# Shaping an antibody Fv against a TusA family sulfurtransferase

The target is a sulfurtransferase TusA family protein from a Planctomycetaceae bacterium.

Target sequence: MNGRDGVDVDLIPHHDAWDAGDLACGPMLLALKGRLERLALGQVFQLVTRDEGAPVDVPAWCRLTGHRLLRAAHPYYHLERRKD

Starting Fv, numbered sequentially along each chain: VH: EVQLVESGAEVKKPGASVKVSCKASGYTFTKYVIHWVRQAPGQRLEWMGWIKIDSGKTKYSQKFQDRVTITRDTSASTAYMELSSLRSEDTAIYYCARLEIVTTTGRRSSKIYFLEYWGQGTLVTVSS VL: QSALTQPASVSGSPGQSITISCTGTSSDDANPNFISWFQQHPGKAPKLMLYDVSKRPSGVSSRFSGSKSGNTASLTISGLQAEDEADYYCSSFTISQRWVFGGGTKLTVL

Predicted complex (target, then binder):
Amino acid sequence: MNGRDGVDVDLIPHHDAWDAGDLACGPMLLALKGRLERLALGQVFQLVTRDEGAPVDVPAWCRLTGHRLLRAAHPYYHLERRKD
Amino acid sequence: EVQLVESGAEVKKPGASVKVSCKASGYTFTKYVIHWVRQAPGQRLEWMGWIKIDSGKTKYSQKFQDRVTITRDTSASTAYMELSSLRSEDTAIYYCARLEIVTTTGRRSSKIYFLEYWGQGTLVTVSS
Amino acid sequence: QSALTQPASVSGSPGQSITISCTGTSSDDANPNFISWFQQHPGKAPKLMLYDVSKRPSGVSSRFSGSKSGNTASLTISGLQAEDEADYYCSSFTISQRWVFGGGTKLTVL
């Protein structure tokens, strides 16, 4: 749905989002990499993942790739693209 | 047409409180979030807090959280900002502004926020 | 200050282009991911000129454009006009659900 809307319950801004559901860490992070490449540097991605490893794996992946983890509140993660 | 009309200028003594009103018209008041932003003479804009009109939920700047209360009256389409224990440094113009939300779905799913509609400002002067 | 940093003033002549910078710090609370720009004439409420770095609201001249590189956002005004003389503020709505404002830049048009 495009356009201007009223009240948003969470008020957390992002430039793109993906609900990865229960995807295991490997496939999820591979897809996340491709999705982040569609953003401009400095843009923010909302990842929703219920994979039980995500609280450890997503922060680690951000450290490895250099993307900035802005917010981590499982199952929600907000990442800033910082590398090509 | 969206309008936000604020209450008139106020003169207060140190230690007093002030309550500024922001009357909304031209849209469904309960569907939006109102922000309060102030500007002391010659100073930058300074965010004070917001209120979700539907639920009454608020968030305050850490600087002001001990002294500011933001409320609304949905039947009057009016938001309020009350600042207590006033000091001379609180002399400023106080603005209300409506939070705009642009949502995109499909190829990309985005939510972008900005302030487009502002009240005219309320001058609060705190002098001894 | 941990907020967004702007030059105190810039100047230009009619018809020129000028650029105003807005630099976040490396700290968490000065993240310029969602930059807006406001124009403010004396005695007036701020007017939104750009949001999300480069998007113009309806009614804003295409002479106003925006960009971002690293932690620095830029507002460029082309074809400078006398009425562009004003204070300009950058601002961002952060993922912690709060606004951060720059210190403002006074633009003088000769």

All structures and outcomes here are computed predictions, not measurements, and real binding may differ.

## CDR-L1 and the tip of CDR-H3

Round 1 makes the light-chain replacement S26Q. Against the running best, which is the starting design, the variant ties on predicted affinity. S26, in CDR-L1, only grazes target R68, and the longer glutamine finds no lasting partner. An extra hydrogen-bonding group seems to offer little at this edge of the interface, and S26 stays.

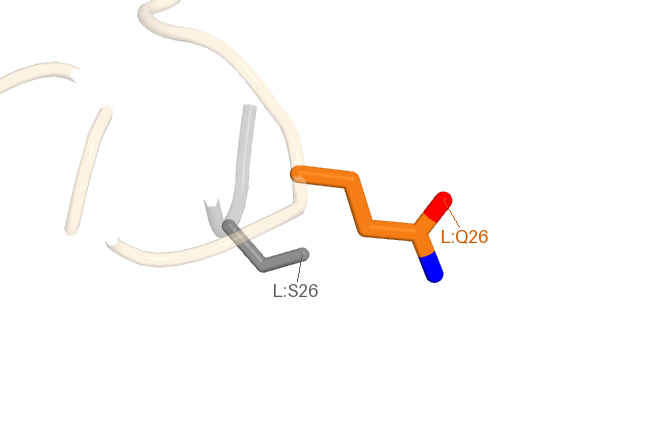
Light-chain S26Q, with no target residue near enough to draw; close-ups show the old side chain in gray, the new one in orange and target residues in blue. Each close-up shows one of several predicted models, with close polar atoms joined by dashes; the discussion ignores those that don't recur across predictions.

Round 2 pairs heavy-chain V102E with light-chain N33A. If both are made, the binder is predicted to bind the target better. V102, in CDR-H3, lies against target R4, but the glutamate makes no stable contact, despite its complementary charge. N33, in CDR-L1, touches target V44 and hydrogen-bonds to target E80 and the G42 backbone, whereas alanine merely brushes target H15, G42 and V44.

Both positions thus give up contacts, so any explanation probably lies elsewhere. Heavy-chain K57 now bonds to target N2 and D8, and heavy-chain K111 to the target D10 backbone, while heavy-chain Y32, V33 and T103 lose their contacts. The target's N-terminal loop may be settling differently, though neither replacement can be credited alone. The pair becomes the running best.

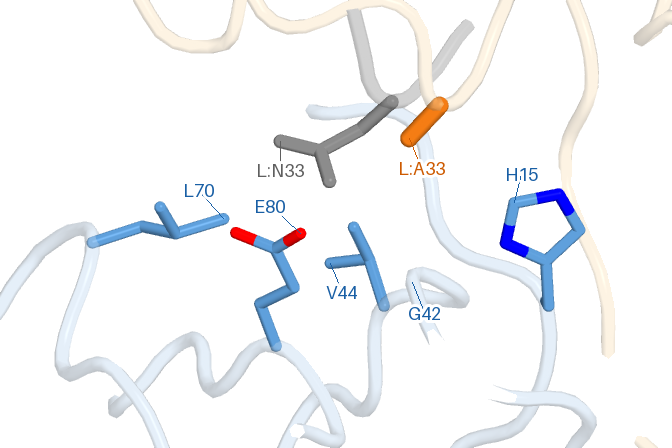
Light-chain N33A with target H15, G42, V44, L70 and E80.

Round 3 tries light-chain F34Y. Carrying it, the binder is essentially unchanged in predicted binding relative to the running best. The F34 ring, in CDR-L1, rests against target P13, H14, H15 and V44. Tyrosine keeps all but H14 and adds a hydrogen bond to the P13 backbone, while the bonds that heavy-chain K57 and K111 have just gained shift or disappear. A hydroxyl must shed water to bond at an interface, which may explain the even trade. F34 remains.

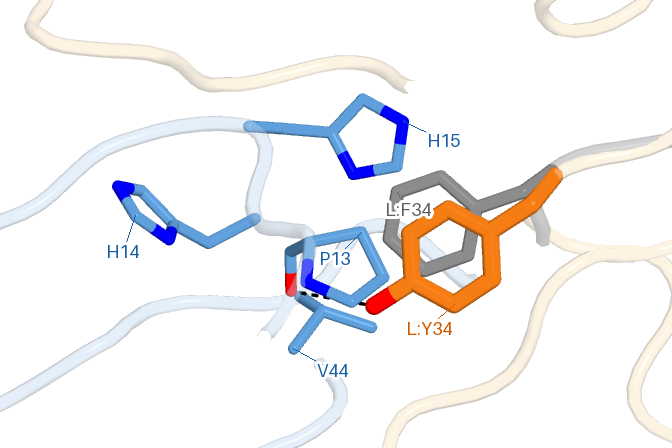
Light-chain F34Y with target P13, H14, H15 and V44.

## CDR-H3 and the segment around target H15

Round 4 combines heavy-chain S109L and I112L, both in CDR-H3. Benchmarked against the running best, the variant ranks about equally for predicted binding. S109 uses its backbone to hydrogen-bond with target D16 and A17. Leucine preserves these bonds, adds one to target H14 and leans on A17, while the change at 112 weakens a contact with target H15. Main-chain pairing can survive a change of side chain, which plausibly accounts for the tolerance at 109. Neither replacement is kept.

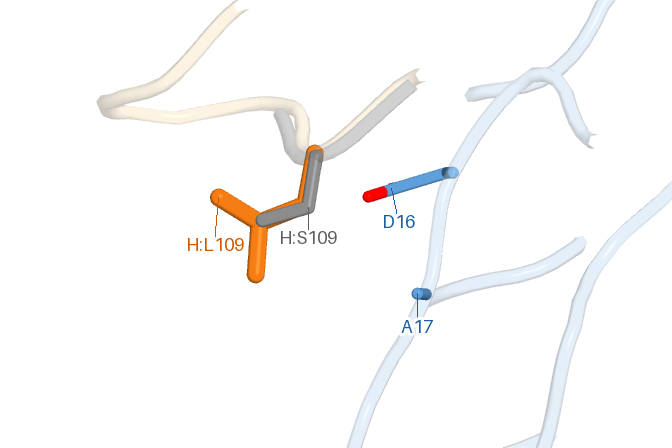
Heavy-chain S109L with target D16 and A17.

Round 5 introduces heavy-chain Y113W and light-chain F34R. Predicted binding with this pair worsens sharply. Y113, in CDR-H3, covers target L11 and P13 and hydrogen-bonds to the backbone of D10 and L11. Tryptophan retains all but the D10 bond. Light-chain R34 still reaches target P13, H15 and V44, but not H14.

These small losses hardly explain so large a drop. A charge on a partly nonpolar patch may be costly, or the bulkier tryptophan may crowd its site, and the round cannot distinguish the two. Both are discarded.

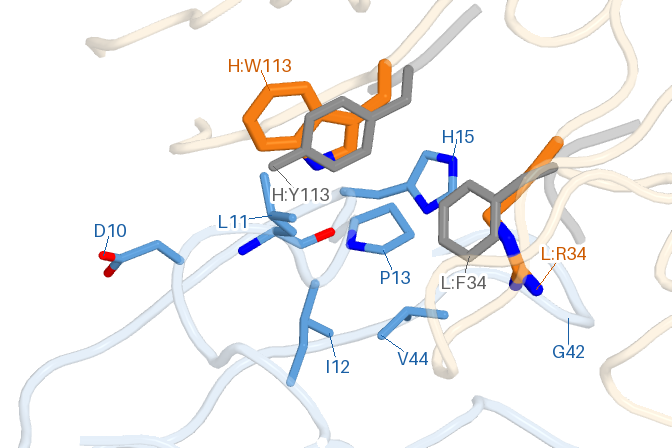
Heavy-chain Y113W and light-chain F34R with target D10, L11, I12, P13, H15, G42 and V44.

Round 6 tests heavy-chain S110A. After this replacement, the binder is expected to hold the target about as tightly as the running best does. Serine and alanine both sit against target H15, suggesting that this CDR-H3 position needs no hydroxyl. S110 is retained.

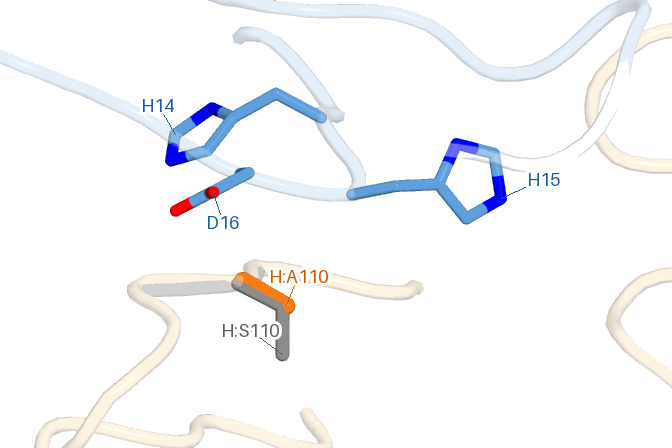
Heavy-chain S110A with target H14, H15 and D16.

Round 7 joins heavy-chain R108I to light-chain S26E. Against the running best, the variant ties on computed affinity. Isoleucine keeps the CDR-H3 arginine's contact with target D16 but loses its hydrogen bond to the target R38 backbone, and heavy-chain R107 comes close to the like-charged R38. Light-chain E26 forms salt bridges with target R68 and R82. Gains and losses may cancel, or salt bridges at the rim may be worth little in competition with water. The running best stands.

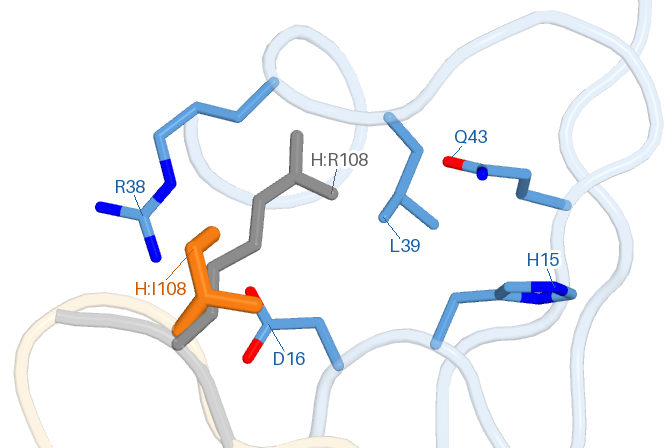
Heavy-chain R108I with target H15, D16, R38, L39 and Q43.

Round 8 makes heavy-chain S110D and light-chain F34E. With both in place, the binder is predicted to bind the target far worse. Heavy-chain D110 still touches target H15. Light-chain E34 hydrogen-bonds to that histidine but gives up the ring's contacts with target P13, H14 and V44. Heavy-chain S109 also loses its backbone pairing with target A17, and heavy-chain I112 its contact with H15.

Stripping nonpolar cover while bringing two carboxylates near target D16 is a plausible cause. As in round 5, a charge at light-chain 34 accompanies a large predicted loss, but again it has a partner that could share the blame. Neither replacement goes forward.

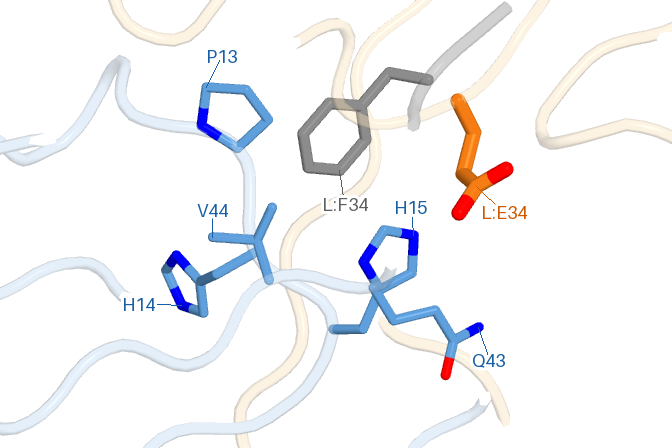
Light-chain F34E with target P13, H14, H15, Q43 and V44.

## The surface around target L11, I12 and P13

Round 9 brings together heavy-chain S109K and light-chain Q97T. Carrying them, the binder is improved in predicted binding relative to the running best. Heavy-chain K109 makes the same backbone bonds to target D16 and A17 as serine. In CDR-L3, Q97 stretches along target V7, D8 and L11 and bonds to the D8 backbone, whereas the shorter threonine nestles against L11 and I12. Heavy-chain W50 gains contact with target D8, and heavy-chain K52 a salt bridge with target D10.

Threonine's methyl group may suit the aliphatic pair, and lysine may suit the acidic neighborhood, but their contributions are not separated. This variant becomes the running best.

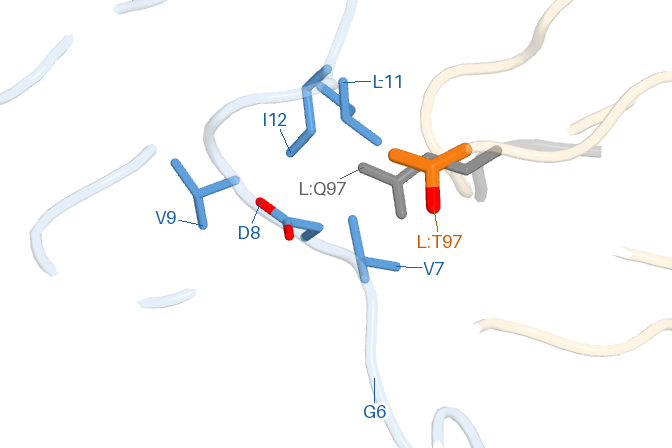
Light-chain Q97T with target G6, V7, D8, V9, L11 and I12.

Round 10 makes two light-chain replacements, F34L and D52G. Benchmarked against the running best, the variant ranks about level for modelled binding. Leucine keeps target P13 and H15 but loses H14 and V44. Glycine removes the hydrogen bond from CDR-L2 to H15, although the light-chain A33 backbone now bonds to that residue. In this combination, neither the ring nor the aspartate is essential, which fits the idea that position 34 mainly needs an uncharged, largely nonpolar side chain. F34 and D52 stay.

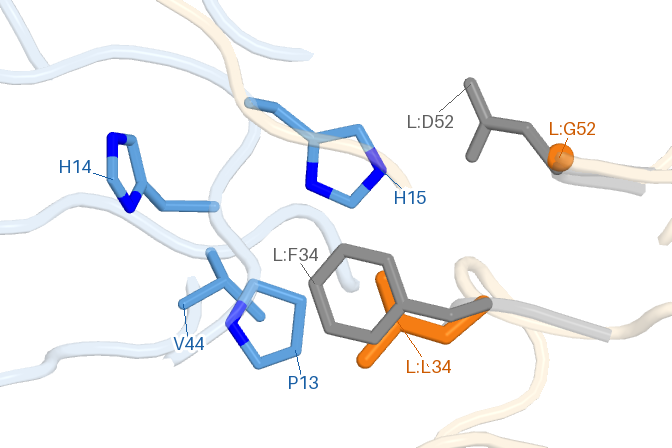
Light-chain F34L and D52G with target P13, H14, H15 and V44.

Round 11 tries heavy-chain Y113F alone. Predicted binding improves. Removing the hydroxyl sacrifices a hydrogen bond to the target D10 backbone, but the ring now contacts target I12 as well as L11 and P13. The likely lesson is that a plain phenyl ring fits this nonpolar stretch better, and that the hydrogen bond does not repay the cost of burying a polar group. F113 joins the running best.

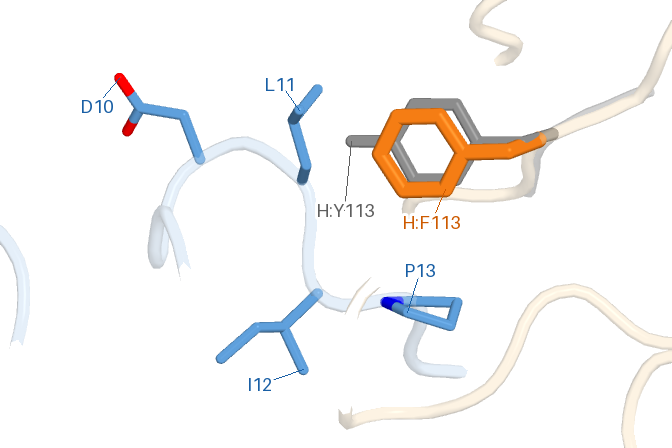
Heavy-chain Y113F with target D10, L11, I12 and P13.

Round 12 combines light-chain S26P and I95T. After these replacements, the binder is expected to grip the target about as firmly as the running best does. The P26 backbone hydrogen-bonds to target R68. In CDR-L3, I95 touches target I12, P13, L70 and R71, and threonine exchanges P13 for H78 while keeping the rest. Light-chain F93 shifts from target L11 to P13, perhaps compensating. Both residues are β-branched, which may help threonine stand in for isoleucine. The pair is not adopted.

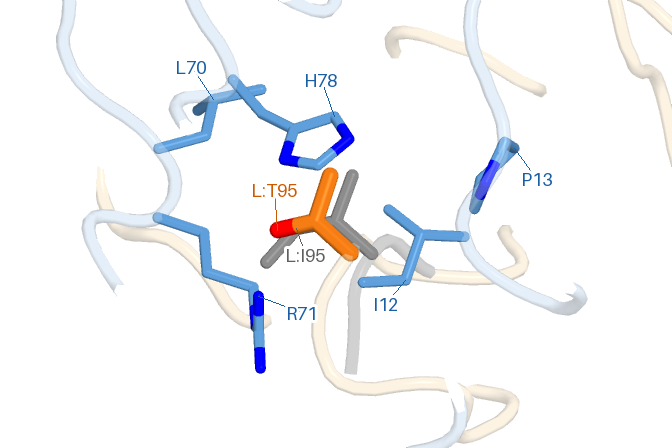
Light-chain I95T with target I12, P13, L70, R71 and H78.

Round 13 tests light-chain F93Y. Against the running best, it ties on predicted affinity. F93, in CDR-L3, rests on target L11, while tyrosine hydrogen-bonds to the L11 backbone and lies against P13. As at light-chain 34, an added hydroxyl finds a partner with no apparent net benefit, so F93 stays.

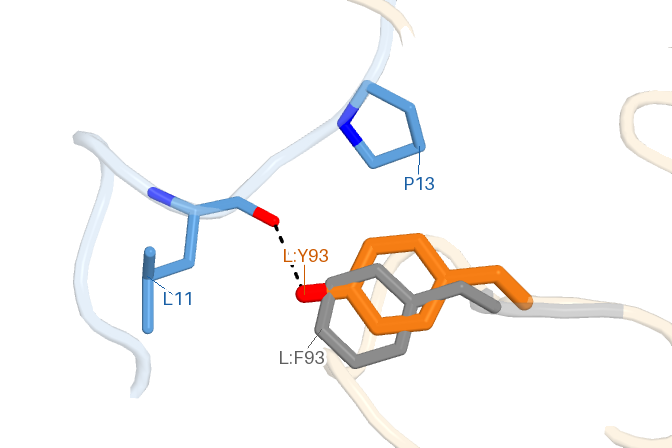
Light-chain F93Y with target L11 and P13.

## The heavy chain and the target's N-terminal loop

Round 14 makes heavy-chain W50I and K57S, both in CDR-H2. If both are made, the binder is predicted to bind the target about equally well. W50 contacts target D8 and L11, whereas isoleucine only skims L11. K57 by now has just a glancing contact with target N2 and D8, and serine has none that persists. Heavy-chain K52 gains contact with L11 and may offset the lost ring. The running best is unchanged.

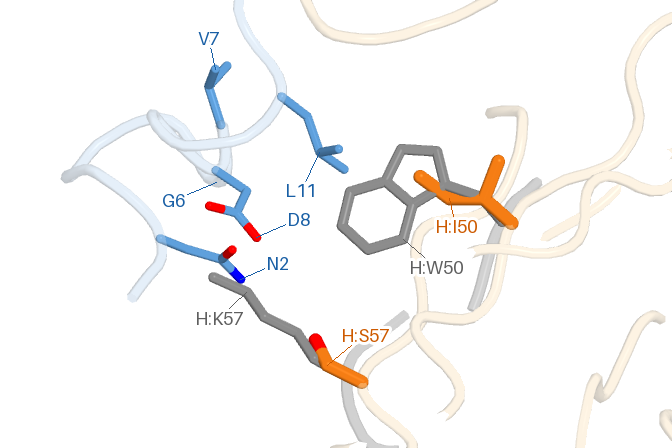
Heavy-chain W50I and K57S with target N2, G6, V7, D8 and L11.

Round 15 pairs heavy-chain K111R with light-chain F93Y. Carrying both, the binder is about level with the running best in predicted binding. In CDR-H3, arginine preserves the lysine's contact and backbone pairing with target H14, lies along D10, and moves a hydrogen bond from the D10 backbone to that of V9. Light-chain Y93 behaves as in round 13. Since that replacement is neutral alone, either long basic side chain appears to serve at heavy-chain 111. Neither change is kept.

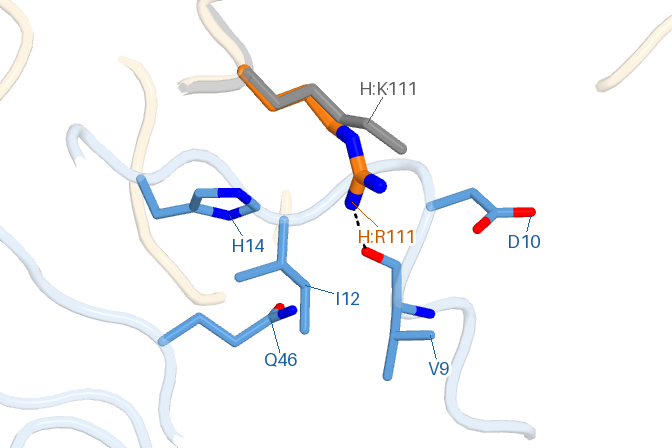
Heavy-chain K111R with target V9, D10, I12, H14 and Q46.

## The complete interface

The best design overall is the one from round 11, carrying heavy-chain V102E, S109K and Y113F and light-chain N33A and Q97T. It is predicted to bind far better than the starting design, and its interface is modelled with confidence.

Final sequence: VH: EVQLVESGAEVKKPGASVKVSCKASGYTFTKYVIHWVRQAPGQRLEWMGWIKIDSGKTKYSQKFQDRVTITRDTSASTAYMELSSLRSEDTAIYYCARLEIETTTGRRKSKIFFLEYWGQGTLVTVSS VL: QSALTQPASVSGSPGQSITISCTGTSSDDANPAFISWFQQHPGKAPKLMLYDVSKRPSGVSSRFSGSKSGNTASLTISGLQAEDEADYYCSSFTISTRWVFGGGTKLTVL

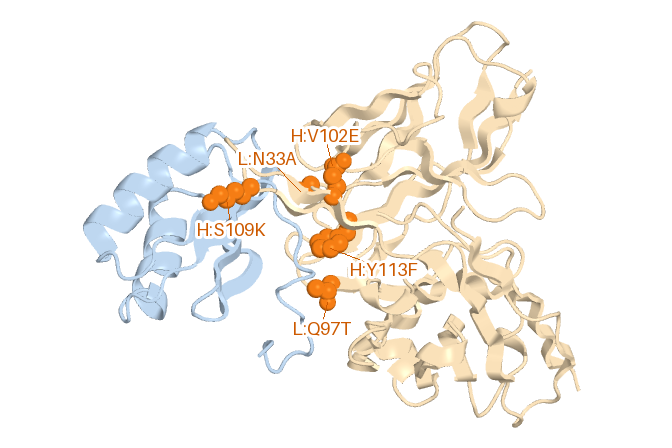
The whole final complex, with the target in pale blue, the binder in pale orange and side chains that differ from the start as orange spheres.

The predictions favor a binder that covers target L11, I12 and P13 with largely nonpolar side chains. Heavy-chain 113 does best with phenylalanine, the only gain traced to a single replacement. Light-chain F93, I95 and T97 surround the same stretch, with tyrosine tolerated at 93 and threonine at 95. Light-chain 34 extends the cover toward target H15 and V44, and accepts phenylalanine, tyrosine or leucine.

Alongside this patch, heavy-chain 109 and 111 pair their backbones with target H14, D16 and A17. The side chain at 109 can vary widely, 111 works with lysine or arginine, and 110 with serine or alanine. Heavy-chain K52 supplies a positive charge for the acidic loop around target D8, though it is never itself replaced.

The predictions argue for avoiding a charge at light-chain 34, and for caution with tryptophan at heavy-chain 113 or aspartate at heavy-chain 110, bearing in mind that each appears only in a pair. Extra hydroxyl bonds and rim salt bridges bring no evident gain. What the models favor is close nonpolar contact over target L11 to P13, with the neighboring backbone pairing left intact.